Side-chain changes in a minibinder against a UspA domain protein

The target is a UspA domain-containing protein from Actinomycetota, possibly one domain of it: MRIVLAVKPGTDQPWITDAVARLARQTGASVAVVAVDHVELERFSPAPRTVFVQSARESADLAAQRLTAAGIDADATVRSGRPLEGTLAFAEEQQADLIVVGASTRPAVAERLLGSVPLELIKRSARPVLVITHP

The starting design is a 66-residue minibinder: MIKLFVLKKGLVEEVKLPGIDLDEMSLKQLFKLGAQVKANDPDIPHYMIMIDPAEYDFEEYQKKDQ

Predicted complex (target, then binder):
């Protein structure tokens, strides 16, 4: 079984990696972590592109490190582009049996039940999508 | 096909609710149901929703929720 875990650059969401680690242990799955560096957001920032790429890399590496520390076979990949398209393409390349994402960022923005990327993944994915909610 | 999962006592497990067809629920109703299952059991720190597109048109269903 192959799980693709999509993580948002610049975030640390340990409840997501904890749930994925437990699921992967129960199923014998390996995990491919992906973070998509959102190139359109970079165009509206004075910061250099390397800052955005490094932010995505740090987030993906942290998630993969937590999974490997929990005994899960995990690796991390960074892509540049649009988060939805990059995640779907990566899932196809990995032959993922499941795509995992978080629901929304915070309860204070609960009027948006899902972020745009998780919602679009649900709409467009040919693969099962697991949405992990914020505690 | 829609399934509800919880993390309970260190395990991910499916929640089965007799008499409730998750495939007939809106996204809003699904989040409300998951929140109720979590609220009713102190051993559940959070819940998870799986959406399998094989026999489910989520885009068409979401239009009905509006």

The site centres on a target strand, Val129 to Thr133, which pairs with the binder's third strand. Around it, the target presents a helix bearing Arg22, Leu23 and Gln26, another bearing Leu119, Ile122 and Lys123, and loops carrying Leu113, Leu114 and Pro135.

All structures and mutation effects here are inferred from a model's predictions of the interface, not measured. Each round mutates the parent, the best design so far. Mutated residues always belong to the binder, and the partners they touch to the target.

1. Q: Phe31, in the first helix, rests against target Leu113, Leu114 and Thr133, while Phe58, in the second, touches Ile122. What follows from Phe31Ala with Phe58Tyr?
A: The variant performs about level with the parent in silico and is not kept. Ala31 only grazes Ala110 and Leu113, and Tyr58 has no steady partner. The contacts do not explain why the lost packing is tolerated.

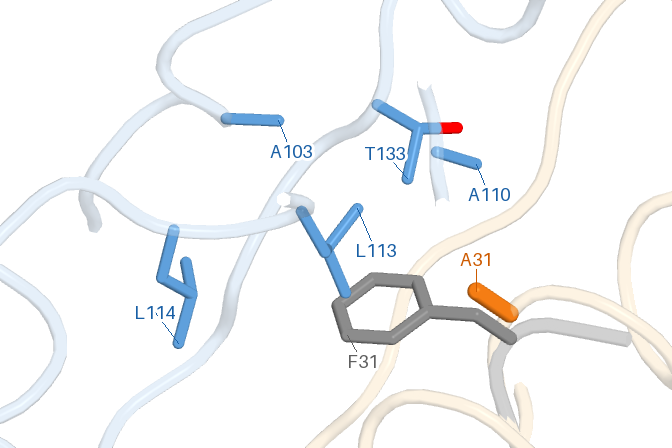
Phe31Ala, with the old side chain gray, the new one orange, and target residues including Leu113, Leu114 and Thr133 blue. Only one of the repeated predictions is pictured each time, with dashes for its possible hydrogen bonds; the discussion ignores those that don't recur across predictions.

2. Q: Leu27, in the first helix, brushes target Leu114 and Leu119, and Met48, in the third strand, lies against Leu130 and Ile132. How do Leu27Ile and Met48Trp fare?
A: The pair underperforms in silico, so the parent stays. The model cannot place the binder reliably. Tryptophan may crowd the paired strands, though branched isoleucine could also strain the helix.

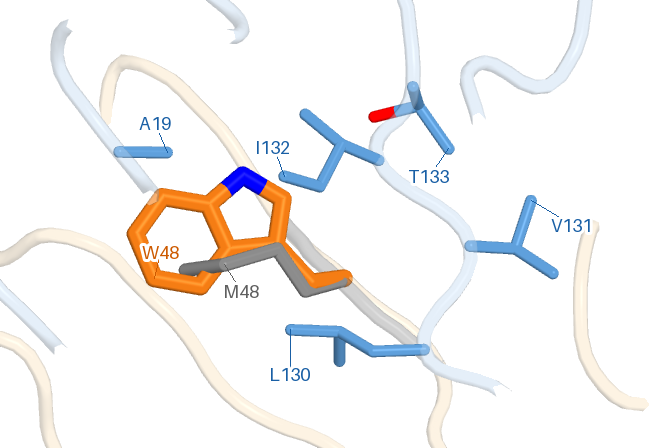
Met48Trp beside target Ala19, Leu130 and Ile132.

3. Q: Loop residue His46 touches target Pro135, and Phe58 meets Ile122. What do His46Val and Phe58Tyr do together?
A: The variant far outperforms the parent in silico and replaces it. Val46 still touches Pro135, Tyr58 spans Leu119, Ile122 and Lys123, and binder Pro53 reaches Ser125. Wider coverage of the target helix may help, but Tyr58 makes no such contacts in round 1, and neither mutation is tested alone.

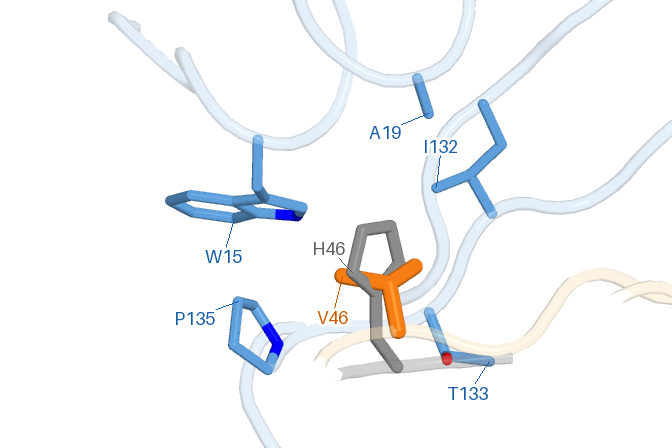
His46Val near target Trp15, Thr133 and Pro135.

4. Q: Leu7, in the first strand, leans on target Arg22. Lys38, in the first helix, touches Pro135 and hydrogen-bonds to its backbone. What happens with Leu7Trp and Lys38Gly?
A: Binding becomes far less likely, by the model, and both are dropped. No dependable pose emerges. Glycine removes the side chain holding Pro135 and may loosen the helix, while tryptophan may fit poorly beside Arg22.

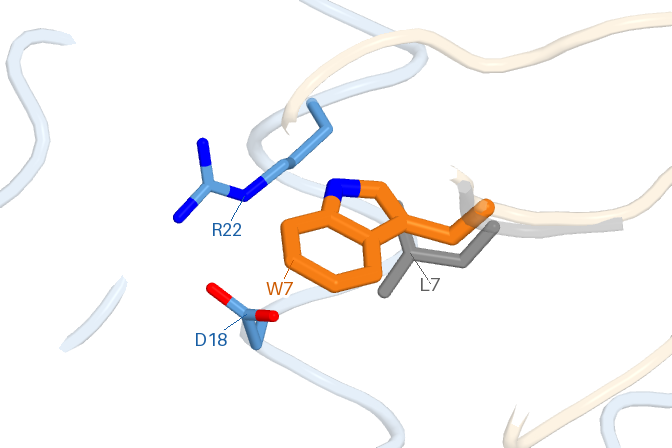
Leu7Trp laid onto the parent's pose, near target Asp18 and Arg22.

5. Q: Ile2, in the first strand, has no steady target contact, and Asp65, in the second helix, sits near the like-charged target Glu111. How does Ile2Val with Asp65Gly compare?
A: It outperforms in silico and becomes the parent. Neither new residue holds a target contact. Binder Leu27 gains Leu114, while Tyr58 loses Ile122. Relief of charge repulsion is one possibility, but a subtle effect of valine on the binder's fold is another.

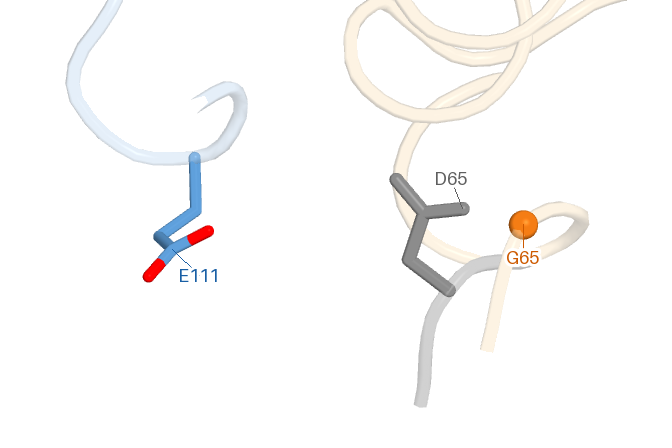
Asp65Gly with target Glu111.

6. Q: Tyr47, in the third strand, lies against target Thr133 and hydrogen-bonds to it through the backbone. What is the effect of Tyr47Lys?
A: By the model, this variant is far less likely to bind, and it is set aside. Its placement is uncertain. Lysine could form the same backbone bonds, so the ring probably supplies packing or strand support that a flexible, charged chain lacks.

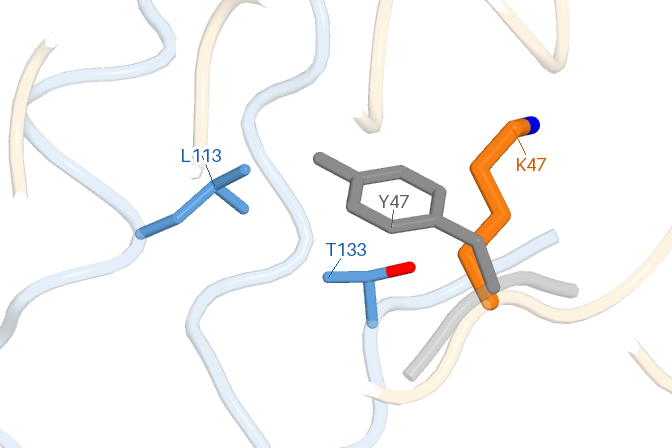
Tyr47Lys beside target Leu113 and Thr133.

7. Q: Val46 touches target Pro135, and Met50, in the third strand, contacts Leu98 and Leu130. What comes of Val46Gln and Met50Phe?
A: The pair outperforms the parent in silico and is carried forward. Gln46 retains Pro135 and hydrogen-bonds to the backbones of Trp15 and Thr133. Phe50 covers Leu98 and Pro128. Binder Leu11 gains Gln26, and Leu27 loses Leu114. The amide's bonds, the ring's fit on a nonpolar patch, or both could be responsible.

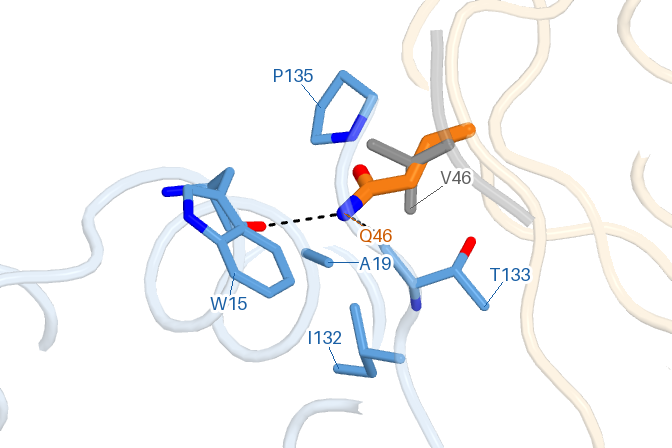
Val46Gln among target Trp15, Thr133 and Pro135.

8. Q: In the third strand, Ile51 touches target Ile122 and pairs with the Val129 backbone, while Asp52 rests on Pro128. How do Ile51Met and Asp52Ala perform?
A: They underperform heavily in silico and are discarded. The model finds no convincing arrangement. Losing a branched, strand-favoring isoleucine may disturb the pairing, though the alanine's share cannot be separated.

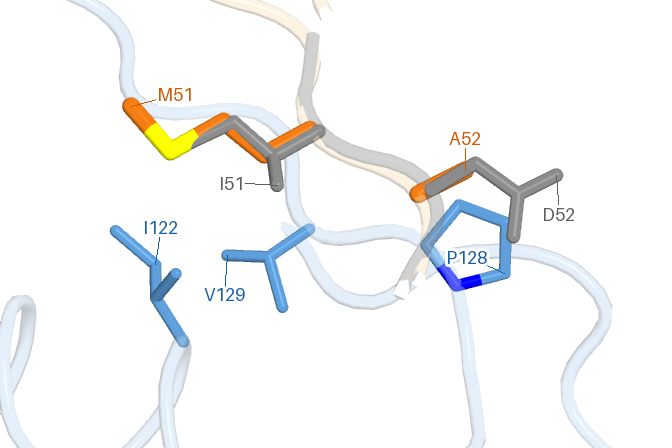
Ile51Met and Asp52Ala with target Ile122, Pro128 and Val129.

9. Q: Gly65, near the binder's end, has no steady target partner. What does the reversal Gly65Asp do?
A: It makes binding more likely, by the model, and is kept. Asp65 has no steady partner either. Binder Tyr56 gains Ile122, and Asp52 loses Pro128. Aspartate may support the helix better than glycine. This design differs from the round 3 parent only by Ile2Val, which points to valine, rather than charge relief, as the benefit in round 5.

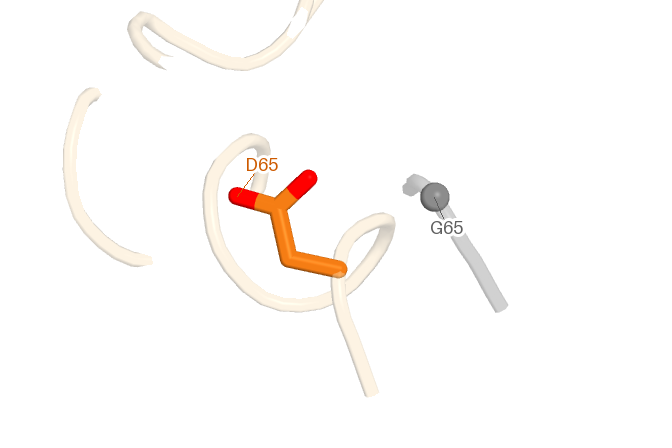
Gly65Asp, with the old binder laid onto the new pose and no target residue close enough to draw.

10. Q: Loop residue Pro45 skims target Pro135, while Gln46 touches it and bonds to the Trp15 and Thr133 backbones. What about Pro45Val with Gln46Pro?
A: Binding is about as likely as before, by the model, and the parent stands. Val45 settles on Pro135, Pro46 on Ile132, and binder Leu7 on Ala19. The glutamine's bonds disappear, as do binder Gly10's bond to Arg22 and Leu11's contact with Gln26. Added nonpolar packing may offset these losses.

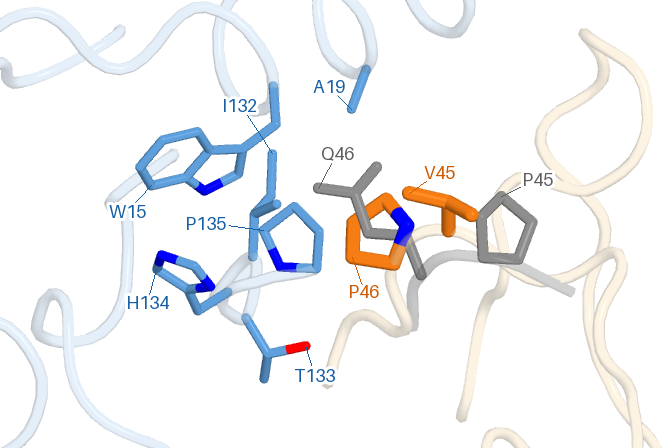
Pro45Val and Gln46Pro near target Trp15, Ile132 and Pro135.

11. Q: Phe50 covers target Leu98 and Pro128, and loop residue Pro53 nestles against Ser125, Ala126 and Arg127. What results from Phe50Tyr and Pro53Tyr?
A: The variant underperforms by a wide margin in silico and is dropped. The binder adopts a different pose, with Tyr50 on Leu113, Val131 and Thr133. Tyr53 touches Ile132 and hydrogen-bonds to Arg22 and, backbone to backbone, Thr133. One or both tyrosines probably fit the original arrangement poorly.

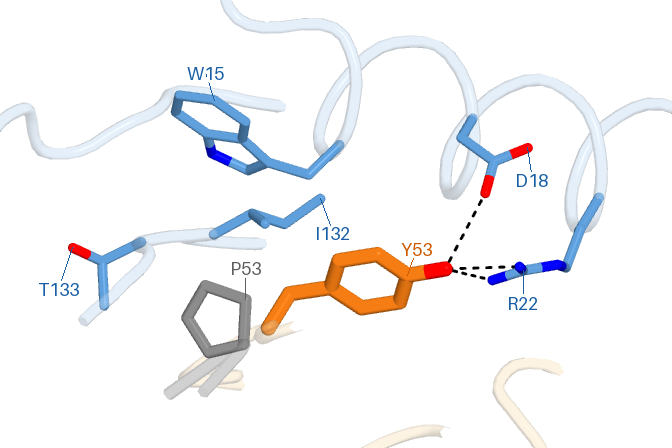
Pro53Tyr near target Arg22, Ile132 and Thr133, with the old binder laid onto the new pose.

12. Q: Val12, in the second strand, contacts target Arg22 and Leu23, and its backbone bonds to Gln26. Leu27 now touches Ile122. How do Val12His and Leu27Met fare?
A: The model rates binding far less likely, so neither is kept. His12 touches Ala19, Arg22 and Leu23 and hydrogen-bonds to Arg22, while Met27 reaches Leu119 and Ile122. Other gains include a salt bridge from binder Glu59 to Lys123. However, the binder's backbone bonds to Arg22 and Gln26 vanish, along with Leu11's packing, and these may matter more than the additions.

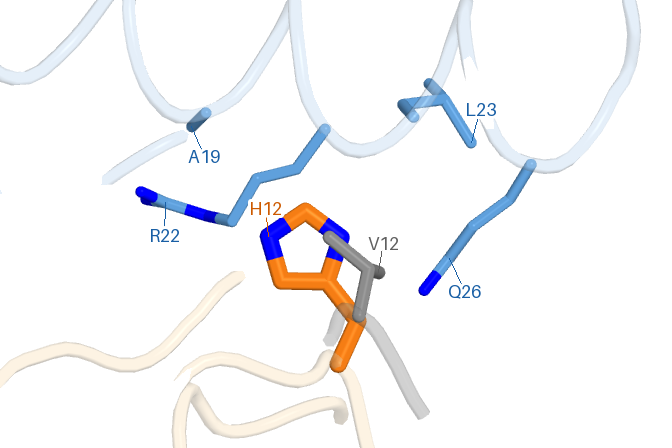
Val12His against target Ala19, Arg22, Leu23 and Gln26.

13. Q: Lys38 holds target Pro135, and Tyr58 lies across Leu119 and Lys123. What do Lys38Ser and Tyr58Ala bring?
A: They underperform in silico, leaving the parent in place. Ser38 has no steady partner, and Ala58 touches Ile122 and Lys123. Among other shifts, binder Gln62 reaches Leu119 and Lys123, while Tyr56 loses Ile122. The rearrangement probably cannot replace the reach of the longer side chains.

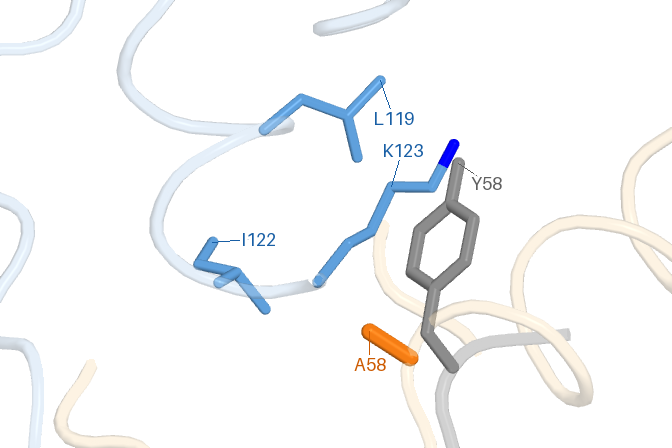
Tyr58Ala beside target Leu119, Ile122 and Lys123.

14. Q: The backbone of loop residue Gly10 bonds to target Arg22, and Tyr47 both pairs with and covers Thr133. What happens with Gly10Asp and Tyr47Ser?
A: This pair greatly underperforms in silico and is not retained. Asp10 forms a salt bridge with Arg22. Ser47 keeps the backbone bonds but trades packing for a hydrogen bond to Thr133, and binder Lys38 moves from Pro135 to His134. A cost from losing the ring would agree with round 6, though the loop may also need glycine's flexibility.

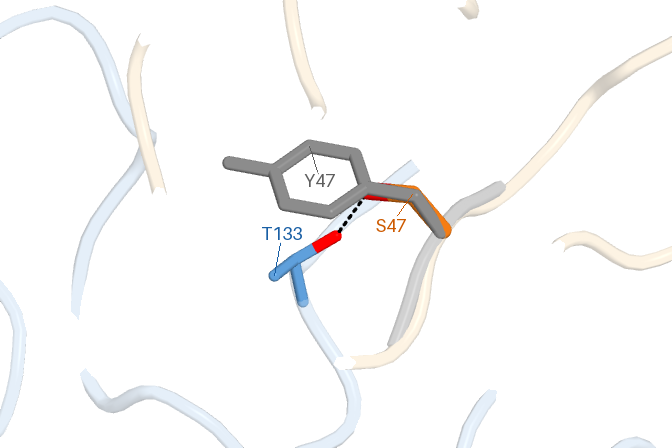
Tyr47Ser with target Thr133.

15. Q: Pro53 sits against target Ser125, Ala126 and Arg127, and Tyr58 against Leu119 and Lys123. How does Pro53Thr with Tyr58Glu compare?
A: It is less likely to bind, by the model, and the parent remains. Thr53 touches Ile122 and Ser125 and bonds to the Ser125 and Arg127 backbones. Glu58 merely brushes Leu119, forming no salt bridge with Lys123. The new bonds may not repay the loss of aromatic packing or proline's rigidity.

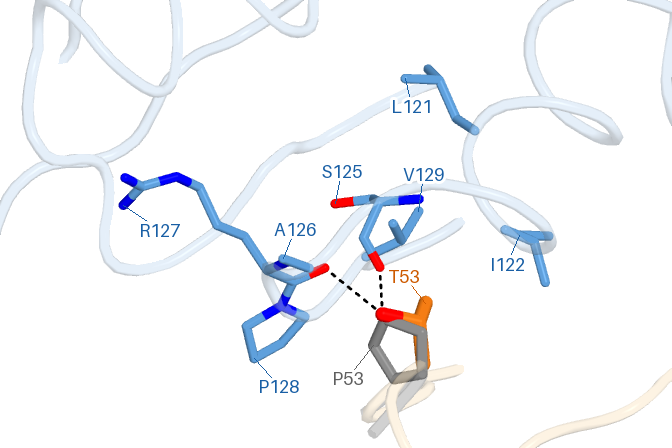
Pro53Thr near target Ile122, Ser125, Ala126 and Arg127.

16. Q: Gln62, in the second helix, has no steady target contact in the parent. What does Gln62Glu do?
A: It underperforms in silico and is left out. Glu62 also lacks a partner, and binder Tyr56 loses Ile122. Extra negative charge might unsettle an already acidic helix, but the contacts offer no direct explanation.

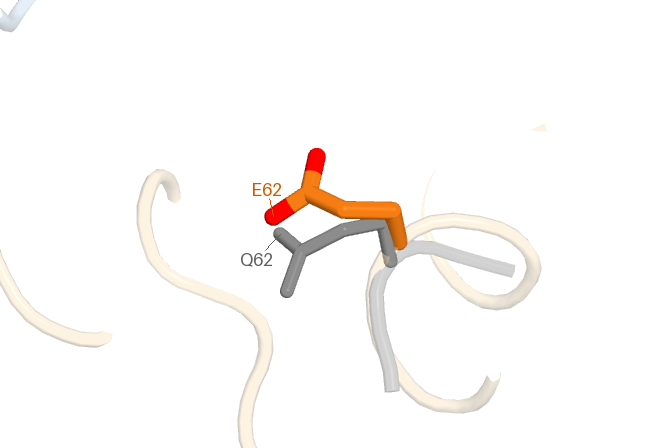
Gln62Glu, with no target residue close enough to draw.

17. Q: Leu7 leans on target Arg22, while Lys28, in the first helix, has no steady partner. What follows from Leu7Trp and Lys28Ala?
A: Binding is far less likely, by the model, and the parent is retained. Trp7 still touches Arg22, but binder Gly10 loses its bond to that arginine, and Val12 loses Leu23. The bulky ring may displace its neighbours, consistent with round 4, although Leu7Trp is never tested alone.

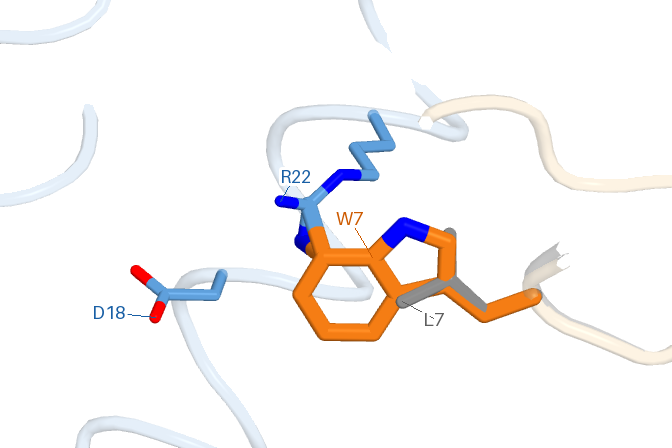
Leu7Trp beside target Asp18 and Arg22.

The best design comes from round 9. It carries Ile2Val, His46Gln, Met50Phe and Phe58Tyr, and far outperforms the start in silico, with a confidently predicted interface: MVKLFVLKKGLVEEVKLPGIDLDEMSLKQLFKLGAQVKANDPDIPQYMIFIDPAEYDYEEYQKKDQ

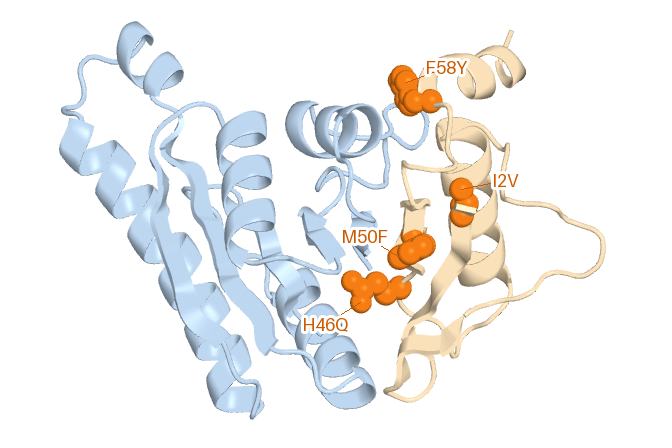
The final complex, with the target pale blue, the binder pale orange and side chains that differ from the start as orange spheres.

The predictions favor a binder strand whose positions 47, 49 and 51 pair with target Thr133, Val131 and Val129. Along it, the preferred set is aromatic Tyr47, flexible Met48, nonpolar Phe50 and branched Ile51, followed by compact Pro53. Position 46 can offer an amide to the target backbone, though a nonpolar Val45 and Pro46 pair does about as well.

On the flanks, the model favors binder Leu7, Gly10 and Val12, modest residues that preserve backbone bonds to target Arg22 and Gln26, along with a long Lys38 reaching Pro135 and an aromatic Tyr58 over Leu119 and Lys123. Binder Phe31 covers target Leu113 and Leu114 but appears more dispensable. Away from direct contact, Val2, Gln62 and Asp65 are preferred. The predictions argue against tryptophan at 7 or 48 and against trading rings at 47 or 58 for small or charged side chains, although most of that evidence comes from paired mutations. New salt bridges do not rescue predicted binding in variants that give up existing packing and backbone bonds.